Designing a minibinder against a Gillisia GreA/GreB factor

A phenylalanine sits on a strand of our target, just ahead of a short loop, and offers its ring to an approaching binder. The target is a GreA/GreB family transcription elongation factor from Gillisia, possibly just one domain of it, and the binder is a helical protein of 73 residues. Every structure and binding outcome here is computed, and none has been measured.

Target sequence: MKEELYKTCESYLEEKIARISHSILDLEAALTNESKSSAGDKYETSREMINIEIHKLSSQLQQFQKLQVTLEMAKRNASRDIVRMGSLVEATNATYFICIPIGEVSLGDKKVYVIGAASPIAQALIGKSVGDTFTFNAVSGAIVSIS

Starting binder: SRKEELKREIDKILSKLPEEEREAVKKLVDEAIENNSEELLLEVENLKYFTPDLSEKDIDRVVELMRQAMAEN

Modelled complex:
Amino acid sequence: MKEELYKTCESYLEEKIARISHSILDLEAALTNESKSSAGDKYETSREMINIEIHKLSSQLQQFQKLQVTLEMAKRNASRDIVRMGSLVEATNATYFICIPIGEVSLGDKKVYVIGAASPIAQALIGKSVGDTFTFNAVSGAIVSIS
Amino acid sequence: SRKEELKREIDKILSKLPEEEREAVKKLVDEAIENNSEELLLEVENLKYFTPDLSEKDIDRVVELMRQAMAEN
């Protein structure tokens, strides 16, 4: 289960990074074409808007790359005794993997919520042990297993 | 300011949540906006799985307003 979840997380981040990287490359190519074809105020405004978007996408890229580091740290942090970053938690209501914020993931017929530590549901789970209850909004349950 | 107007629109949507959960979600939203955090924005988006008081459309609107507020930074 956890090995499949790690692979899913790795693929998710790689896909996000690849998509953002391709968008940056497309904008950089557009910037080159703009410089060949025009002059004047309209040209400079177009270039400025392209550069602003490249900067925005570069910042997003760096944040997803930082999540790759977060994933690596989560692999080393798991405990069977208490819920923390890297824990796979089976509860009476659902299964949670505390790692990075992906959302609902299907592994075969099983659904797992892959959530980051900062999410309110993860905060309600962290520090809990087998047999403990947790609640966030209308979501509640008891912890059946931690791995 | 435009950022404060966007935060007020978000607060109107979040008012559908019970008070305790509303405060937790608002803290998450405010932190995501102030830090330009994609990670925390994704955590807000994923609330659609855990907050039956907010529809998926409500969550999508909050995320859109957050992206606009982050652009004002």
């Amino acid at each position: 289960m956890k090995e499949e979840l790690y692979k899913t997380c790795e693929s998710y981040l790689e896909e996000k990074i690849a998509r953002i990287s391709h968008s940056i490359l497309d904008l950089e190519a557009a910037l080159t074409n703009e410089s060949k074809s025009s002059a004047g105020d309209k040209y400079e405004t177009s270039r400025e808007m392209i550069n602003i978007e490249i900067h925005k996408l570069s910042s997003q890229l760096q944040q997803f790359q930082k999540l790759q580091v977060t994933l690596e740290m989560a692999k080393r942090n798991a405990s069977r005794d208490i819920v923390r970053m890297g824990s796979l938690v089976e509860a009476t209501n659902a299964t949670y993997f505390i790692c990075i914020p992906i959302g609902e993931v299907s592994l075969g017929d099983k659904k797992v919520y892959v959530i980051g530590a900062a999410s309110p549901i993860a905060q309600a789970l962290i520090g809990k042990s087998v047999g403990d209850t947790f609640t966030f909004n209308a979501v509640s349950g008891a912890i059946v297993s931690i791995s | 300011s435009r950022k404060e107007e966007l935060k007020r629109e978000i607060d109107k949507i979040l008012s559908k949540l019970p008070e305790e959960e509303r405060e937790a979600v608002k803290k998450l939203v405010d932190e995501a906006i102030e830090n330009n955090s994609e990670e925390l924005l994704l955590e807000v988006e994923n609330l659609k799985y855990f907050t039956p008081d907010l529809s998926e459309k409500d969550i999508d609107r909050v995320v859109e307003l957050m992206r606009q507020a982050m652009a004002e930074n």

That phenylalanine is the target's F136. All substitutions are in the binder, and each mutant is made from and compared with the incumbent, the best design so far.

Q: What does L17Y+E38F+L40F+E43K do? Binder L17, in a loop, grazes target N137. On the third helix, E38 hydrogen bonds with target Q60 and Q63, L40 brushes target A118, and E43 hydrogen bonds to the backbone of target G116 while touching P101 and S119.

A: Predicted binding is sharply reduced, and the model cannot place the binder reliably. Removing acids that make hydrogen bonds may be the cause, but no single substitution can be blamed.

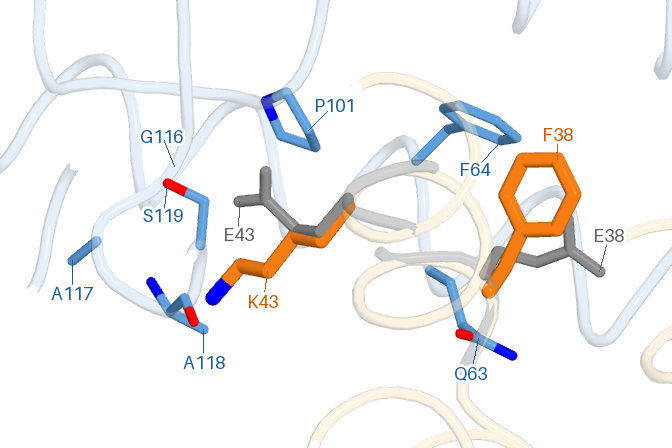
E43K and E38F overlaid on the starting pose near target Q63, F64, P101 and G116, with old side chains gray, new ones orange and target residues blue. In every panel, a dashed line is a polar contact in that particular model; the text counts only contacts that most of the models share.

Q: And E38F alone? The glutamate lies against the target helix carrying Q60 and Q63.

A: It scores below the incumbent. The ring still touches both glutamines and the backbone bond to Q63 survives, but the bond to Q60 is gone. This patch seems to favor a polar partner.

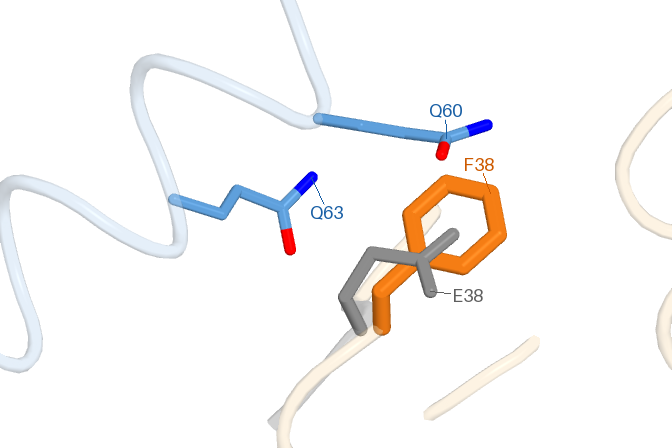
E38F beside target Q60 and Q63.

Q: How does T51F fare? Binder T51, in the loop after the third helix, rests on target F136.

A: It is predicted to weaken binding. The new ring reaches target F136 and N137, and binder F50 gains a backbone bond to N137. However, binder E21 and L47 lose F136, and L28 loses target P120. The bulk probably displaces its neighbors.

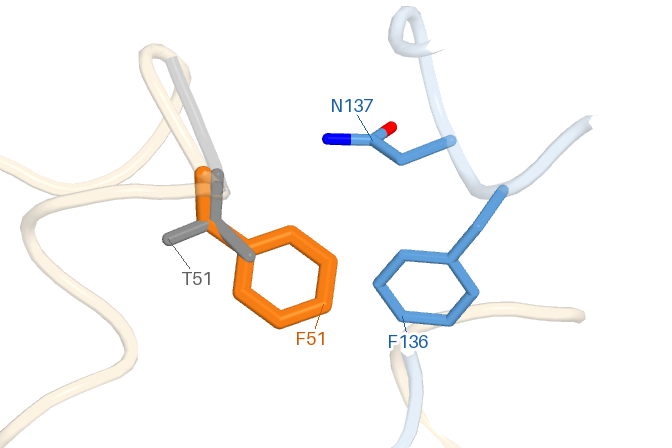
T51F with target F136 and N137.

Q: What about D53E? In the same binder loop, D53 only skims target N137.

A: Predicted binding is improved, and the mutant becomes the incumbent. E53 hydrogen bonds to N137, as does the backbone of binder F50. The extra methylene likely brings the carboxylate within reach of the asparagine.

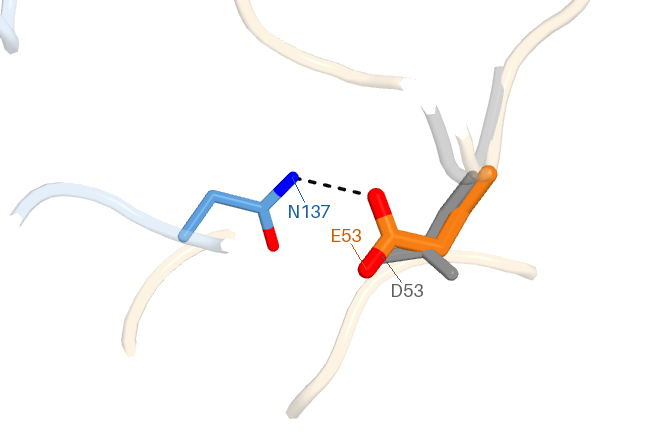
D53E next to target N137.

Q: What comes of E21D+S37D+N46E+Y49E? Binder E21, on the second helix, touches target F136 and bonds to the N137 backbone, while loop residue S37 grazes target Q63. On the third helix, N46 skims target P101, I102 and G103, and Y49 lies across target G103, E104 and Y113.

A: The predicted loss is large, with no dependable pose. Trading an aromatic ring for an acid beside target E104 could cost packing and add repulsion, though the substitutions are not separated here.

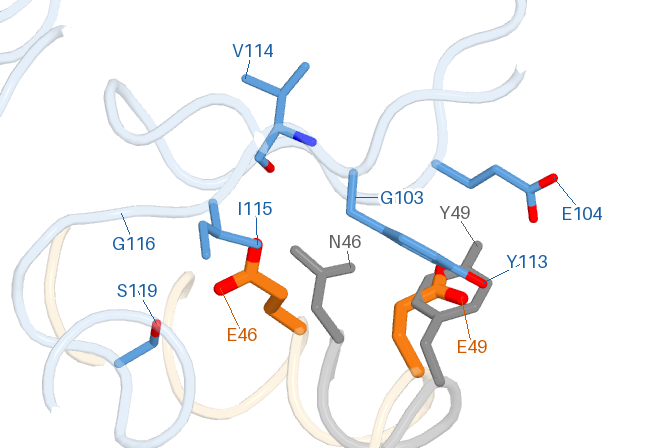
N46E and Y49E near target G103, E104, Y113 and I115.

Q: How does L47F compare? This leucine on the binder's third helix spans target P120 and F136.

A: It scores far below the incumbent. F47 keeps only P120. Binder F50 and T51 also lose F136, and E21 loses its bond to the N137 backbone. The ring appears too large for the space, upsetting the surrounding fit.

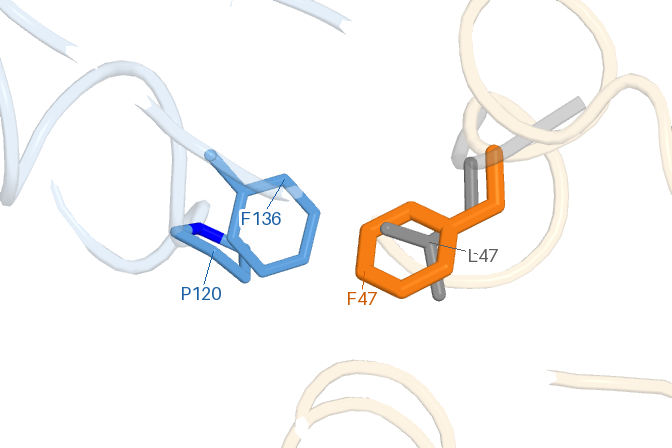
L47F with target P120 and F136.

Q: What happens with L28T? From the binder's second helix, L28 leans on target P120.

A: The mutant is predicted to bind much worse. Threonine hardly reaches the proline, and binder L47 loses it too. The leucine may support the packing between the binder's helices, which a short, polar, beta-branched residue would do poorly.

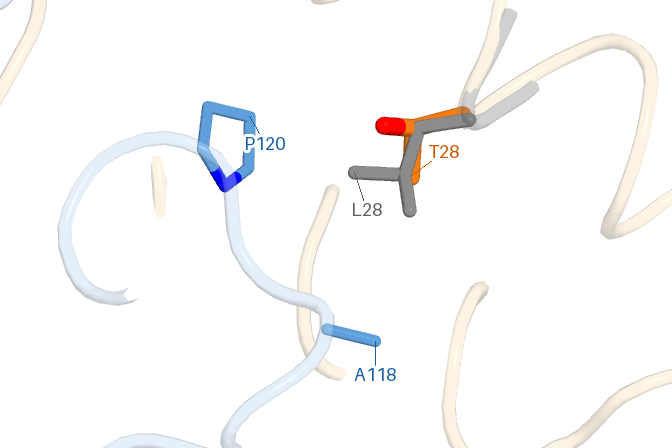
L28T near target A118 and P120.

Q: What about E39N+L42E+Y49K+F50E, all on the third helix? Binder E39 touches target L67 and P101, L42 touches F64 and P101, and Y49 covers G103, E104 and Y113. Binder F50 nestles among target Y96, Y113, I115, I121, F136 and V139.

A: Predicted binding falls steeply, and no trustworthy complex emerges. Putting charges against hydrophobic surfaces is a likely cause, since they must shed water with little in return. Each substitution's share is unknown.

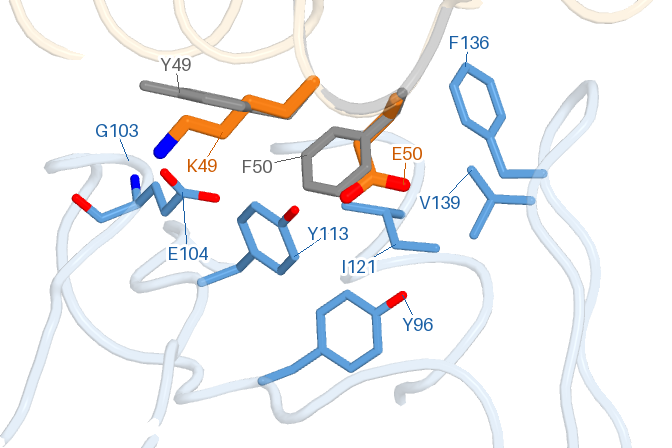
F50E and Y49K overlaid on the incumbent's pose among target Y96, E104, Y113, I121, F136 and V139.

Q: What does V25F do? Binder V25, on the second helix, makes glancing contact with target F136.

A: The result is a predicted loss. F25 finds no lasting target contact, while binder F50 loses target I115 and T51 loses F136. The larger side chain may shift the binder's own packing.

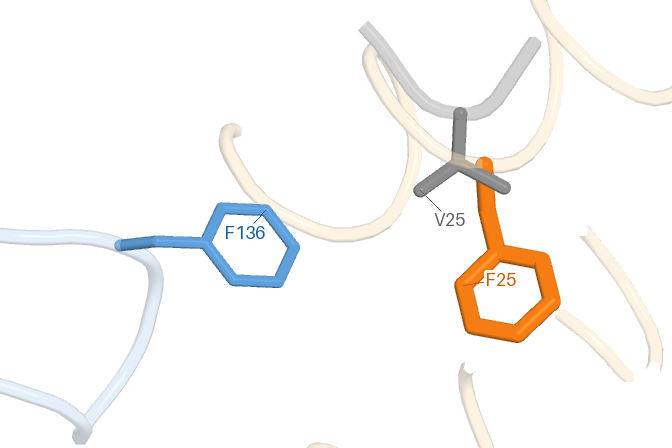
V25F near target F136.

Q: How does Y49W fare? The binder's tyrosine lies over target G103, E104 and Y113.

A: Predicted binding is reduced. Tryptophan keeps E104 and Y113 but loses G103. Glycine leaves a flat patch of strand, which the smaller ring may fit more closely.

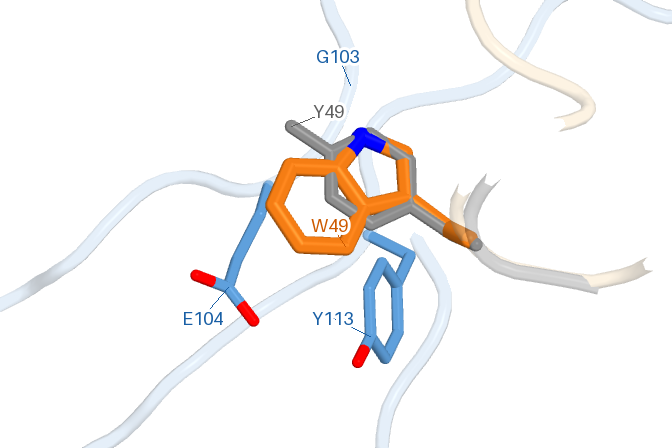
Y49W with target G103, E104 and Y113.

Q: What about T51V? The binder's threonine is again resting on target F136.

A: It is predicted to strengthen binding and is carried forward. V51 keeps F136, although binder L47 loses that contact and L28 loses target P120, so the contacts alone do not explain the gain. Replacing a hydroxyl with a methyl plausibly suits the target's ring without the bulk of phenylalanine.

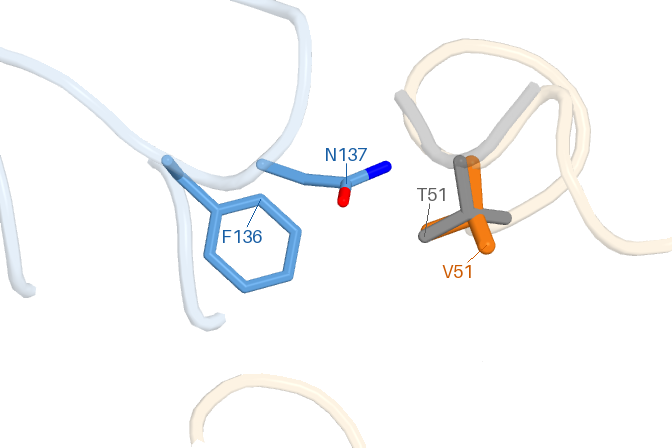
T51V with target F136 and N137.

Q: And Y49K by itself? Target E104 is among the tyrosine's partners, along with G103 and Y113.

A: It scores below the incumbent. Lysine touches only Y113, forming no salt bridge with E104, and binder F50 loses target I115. Binder N46 gains bonds to the backbone of target P101 and I102, and L28 regains P120, but these apparently cannot replace the tyrosine's broad coverage.

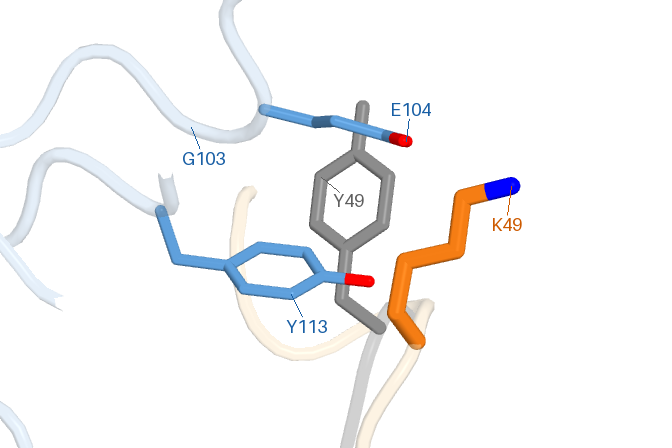
Y49K with target G103, E104 and Y113.

Q: What comes of E43M? Binder E43 touches target P101, G116 and S119 and hydrogen bonds to the G116 backbone.

A: This is a large predicted loss, and the binder's placement becomes uncertain. Methionine is similar in size but has no carboxylate, which suggests that the polar bond helps anchor the complex.

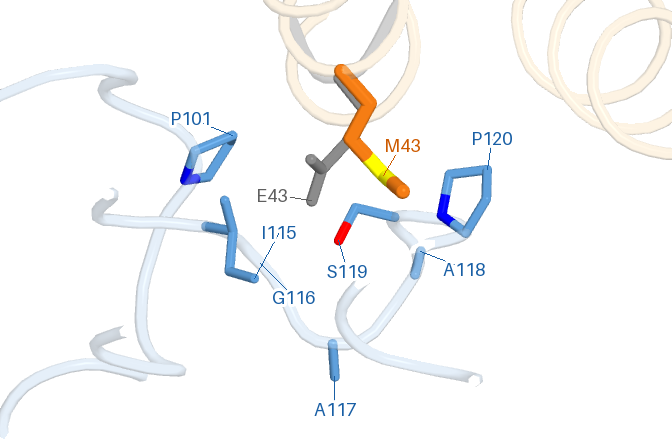
E43M overlaid on the incumbent's pose near target P101 and the stretch from I115 to P120.

Q: What does E43D do, starting from the same glutamate bonded to target G116?

A: It scores above the incumbent and takes its place. D43 keeps the bond to the G116 backbone and still touches target P101 and S119. With no new contact to credit, one reading is that a shorter acid gives up less flexibility to make the same bond.

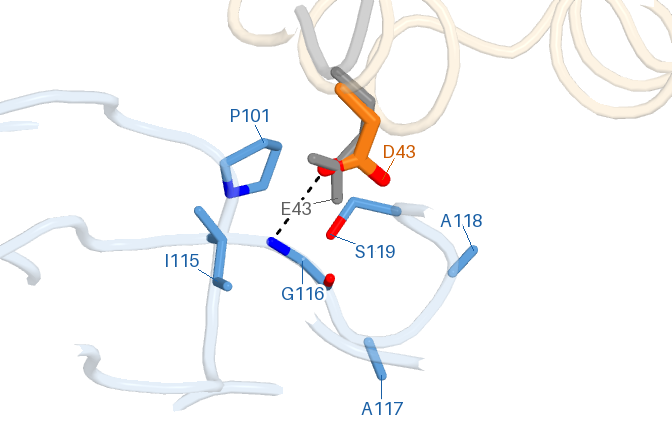
E43D with target P101, G116 and S119.

Q: How does E21F+S37T+D43V+P52Q compare? Binder E21 engages target F136 and N137, S37 grazes Q63, D43 bonds to G116, and loop residue P52 rests on A138.

A: It is predicted to bind far worse, in a different pose. Binder V43 now meets target V69 and E72, and the other new residues make no lasting target contact. Losing the acid at 43 fits the methionine result, though the other substitutions may contribute.

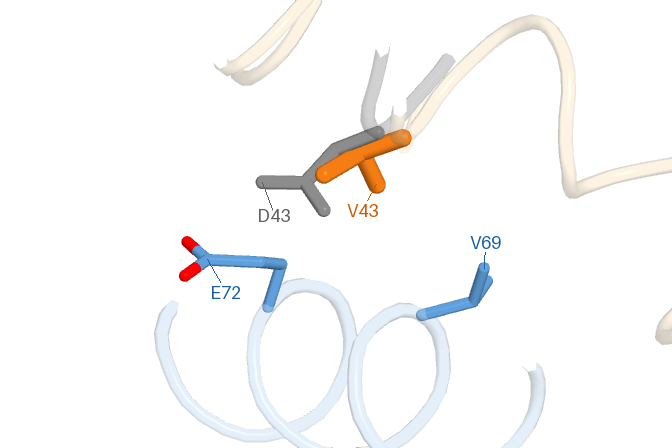
D43V near target V69 and E72, with the incumbent overlaid on the mutant's pose.

Q: What about E21D+P52K+E53Q+D58E? Binder E21 touches target F136 and bonds to the N137 backbone, P52 touches A138, and E53 bonds to N137. D58, on the binder's fourth helix, has no stable target contact.

A: The set brings a predicted gain and is kept. Binder D21, Q53 and the K52 backbone all hydrogen bond to target N137, while F50 gives up its bond there. D21 and K52 retain the old packing, L47 regains target F136, and E58 stays clear of the target. The rearranged bonds around N137 may be responsible, but no substitution can take the credit alone.

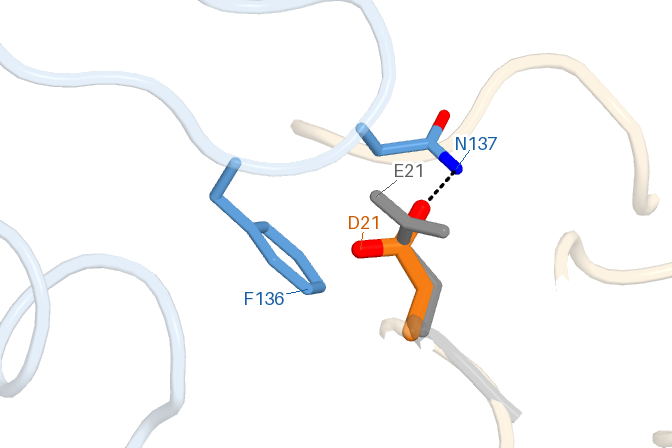
E21D with target F136 and N137.

That mutant is the best design overall. It differs from the start by E21D+E43D+T51V+P52K+D53Q+D58E and is predicted to bind far better, with a confidently modelled interface.

Final binder: SRKEELKREIDKILSKLPEEDREAVKKLVDEAIENNSEELLLDVENLKYFVKQLSEKEIDRVVELMRQAMAEN

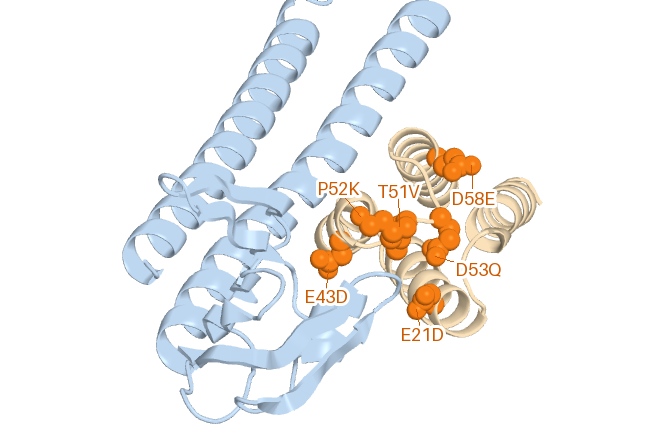
The final complex, with the target pale blue, the binder pale orange and side chains that differ from the start as orange spheres.

So what does this target want? The predictions favor a snug hydrophobic center. Binder F50 sits among target Y113, I115, I121, F136 and V139, and L42 covers target F64 and P101, though neither was substituted alone. Around them, the preferred binder residues are leucine at 28 and 47, valine at 25 and 51, and tyrosine at 49.

The favored polar anchors are an acid at binder 43, preferably aspartate, for the target's G116 backbone, glutamate at binder 38 for target Q60, and hydrogen bond partners for target N137 at binder 21, 52 and 53. The predictions argue against phenylalanine at binder 25, 38, 47 or 51, threonine at 28, tryptophan or lysine at 49, and giving up the acid at 43.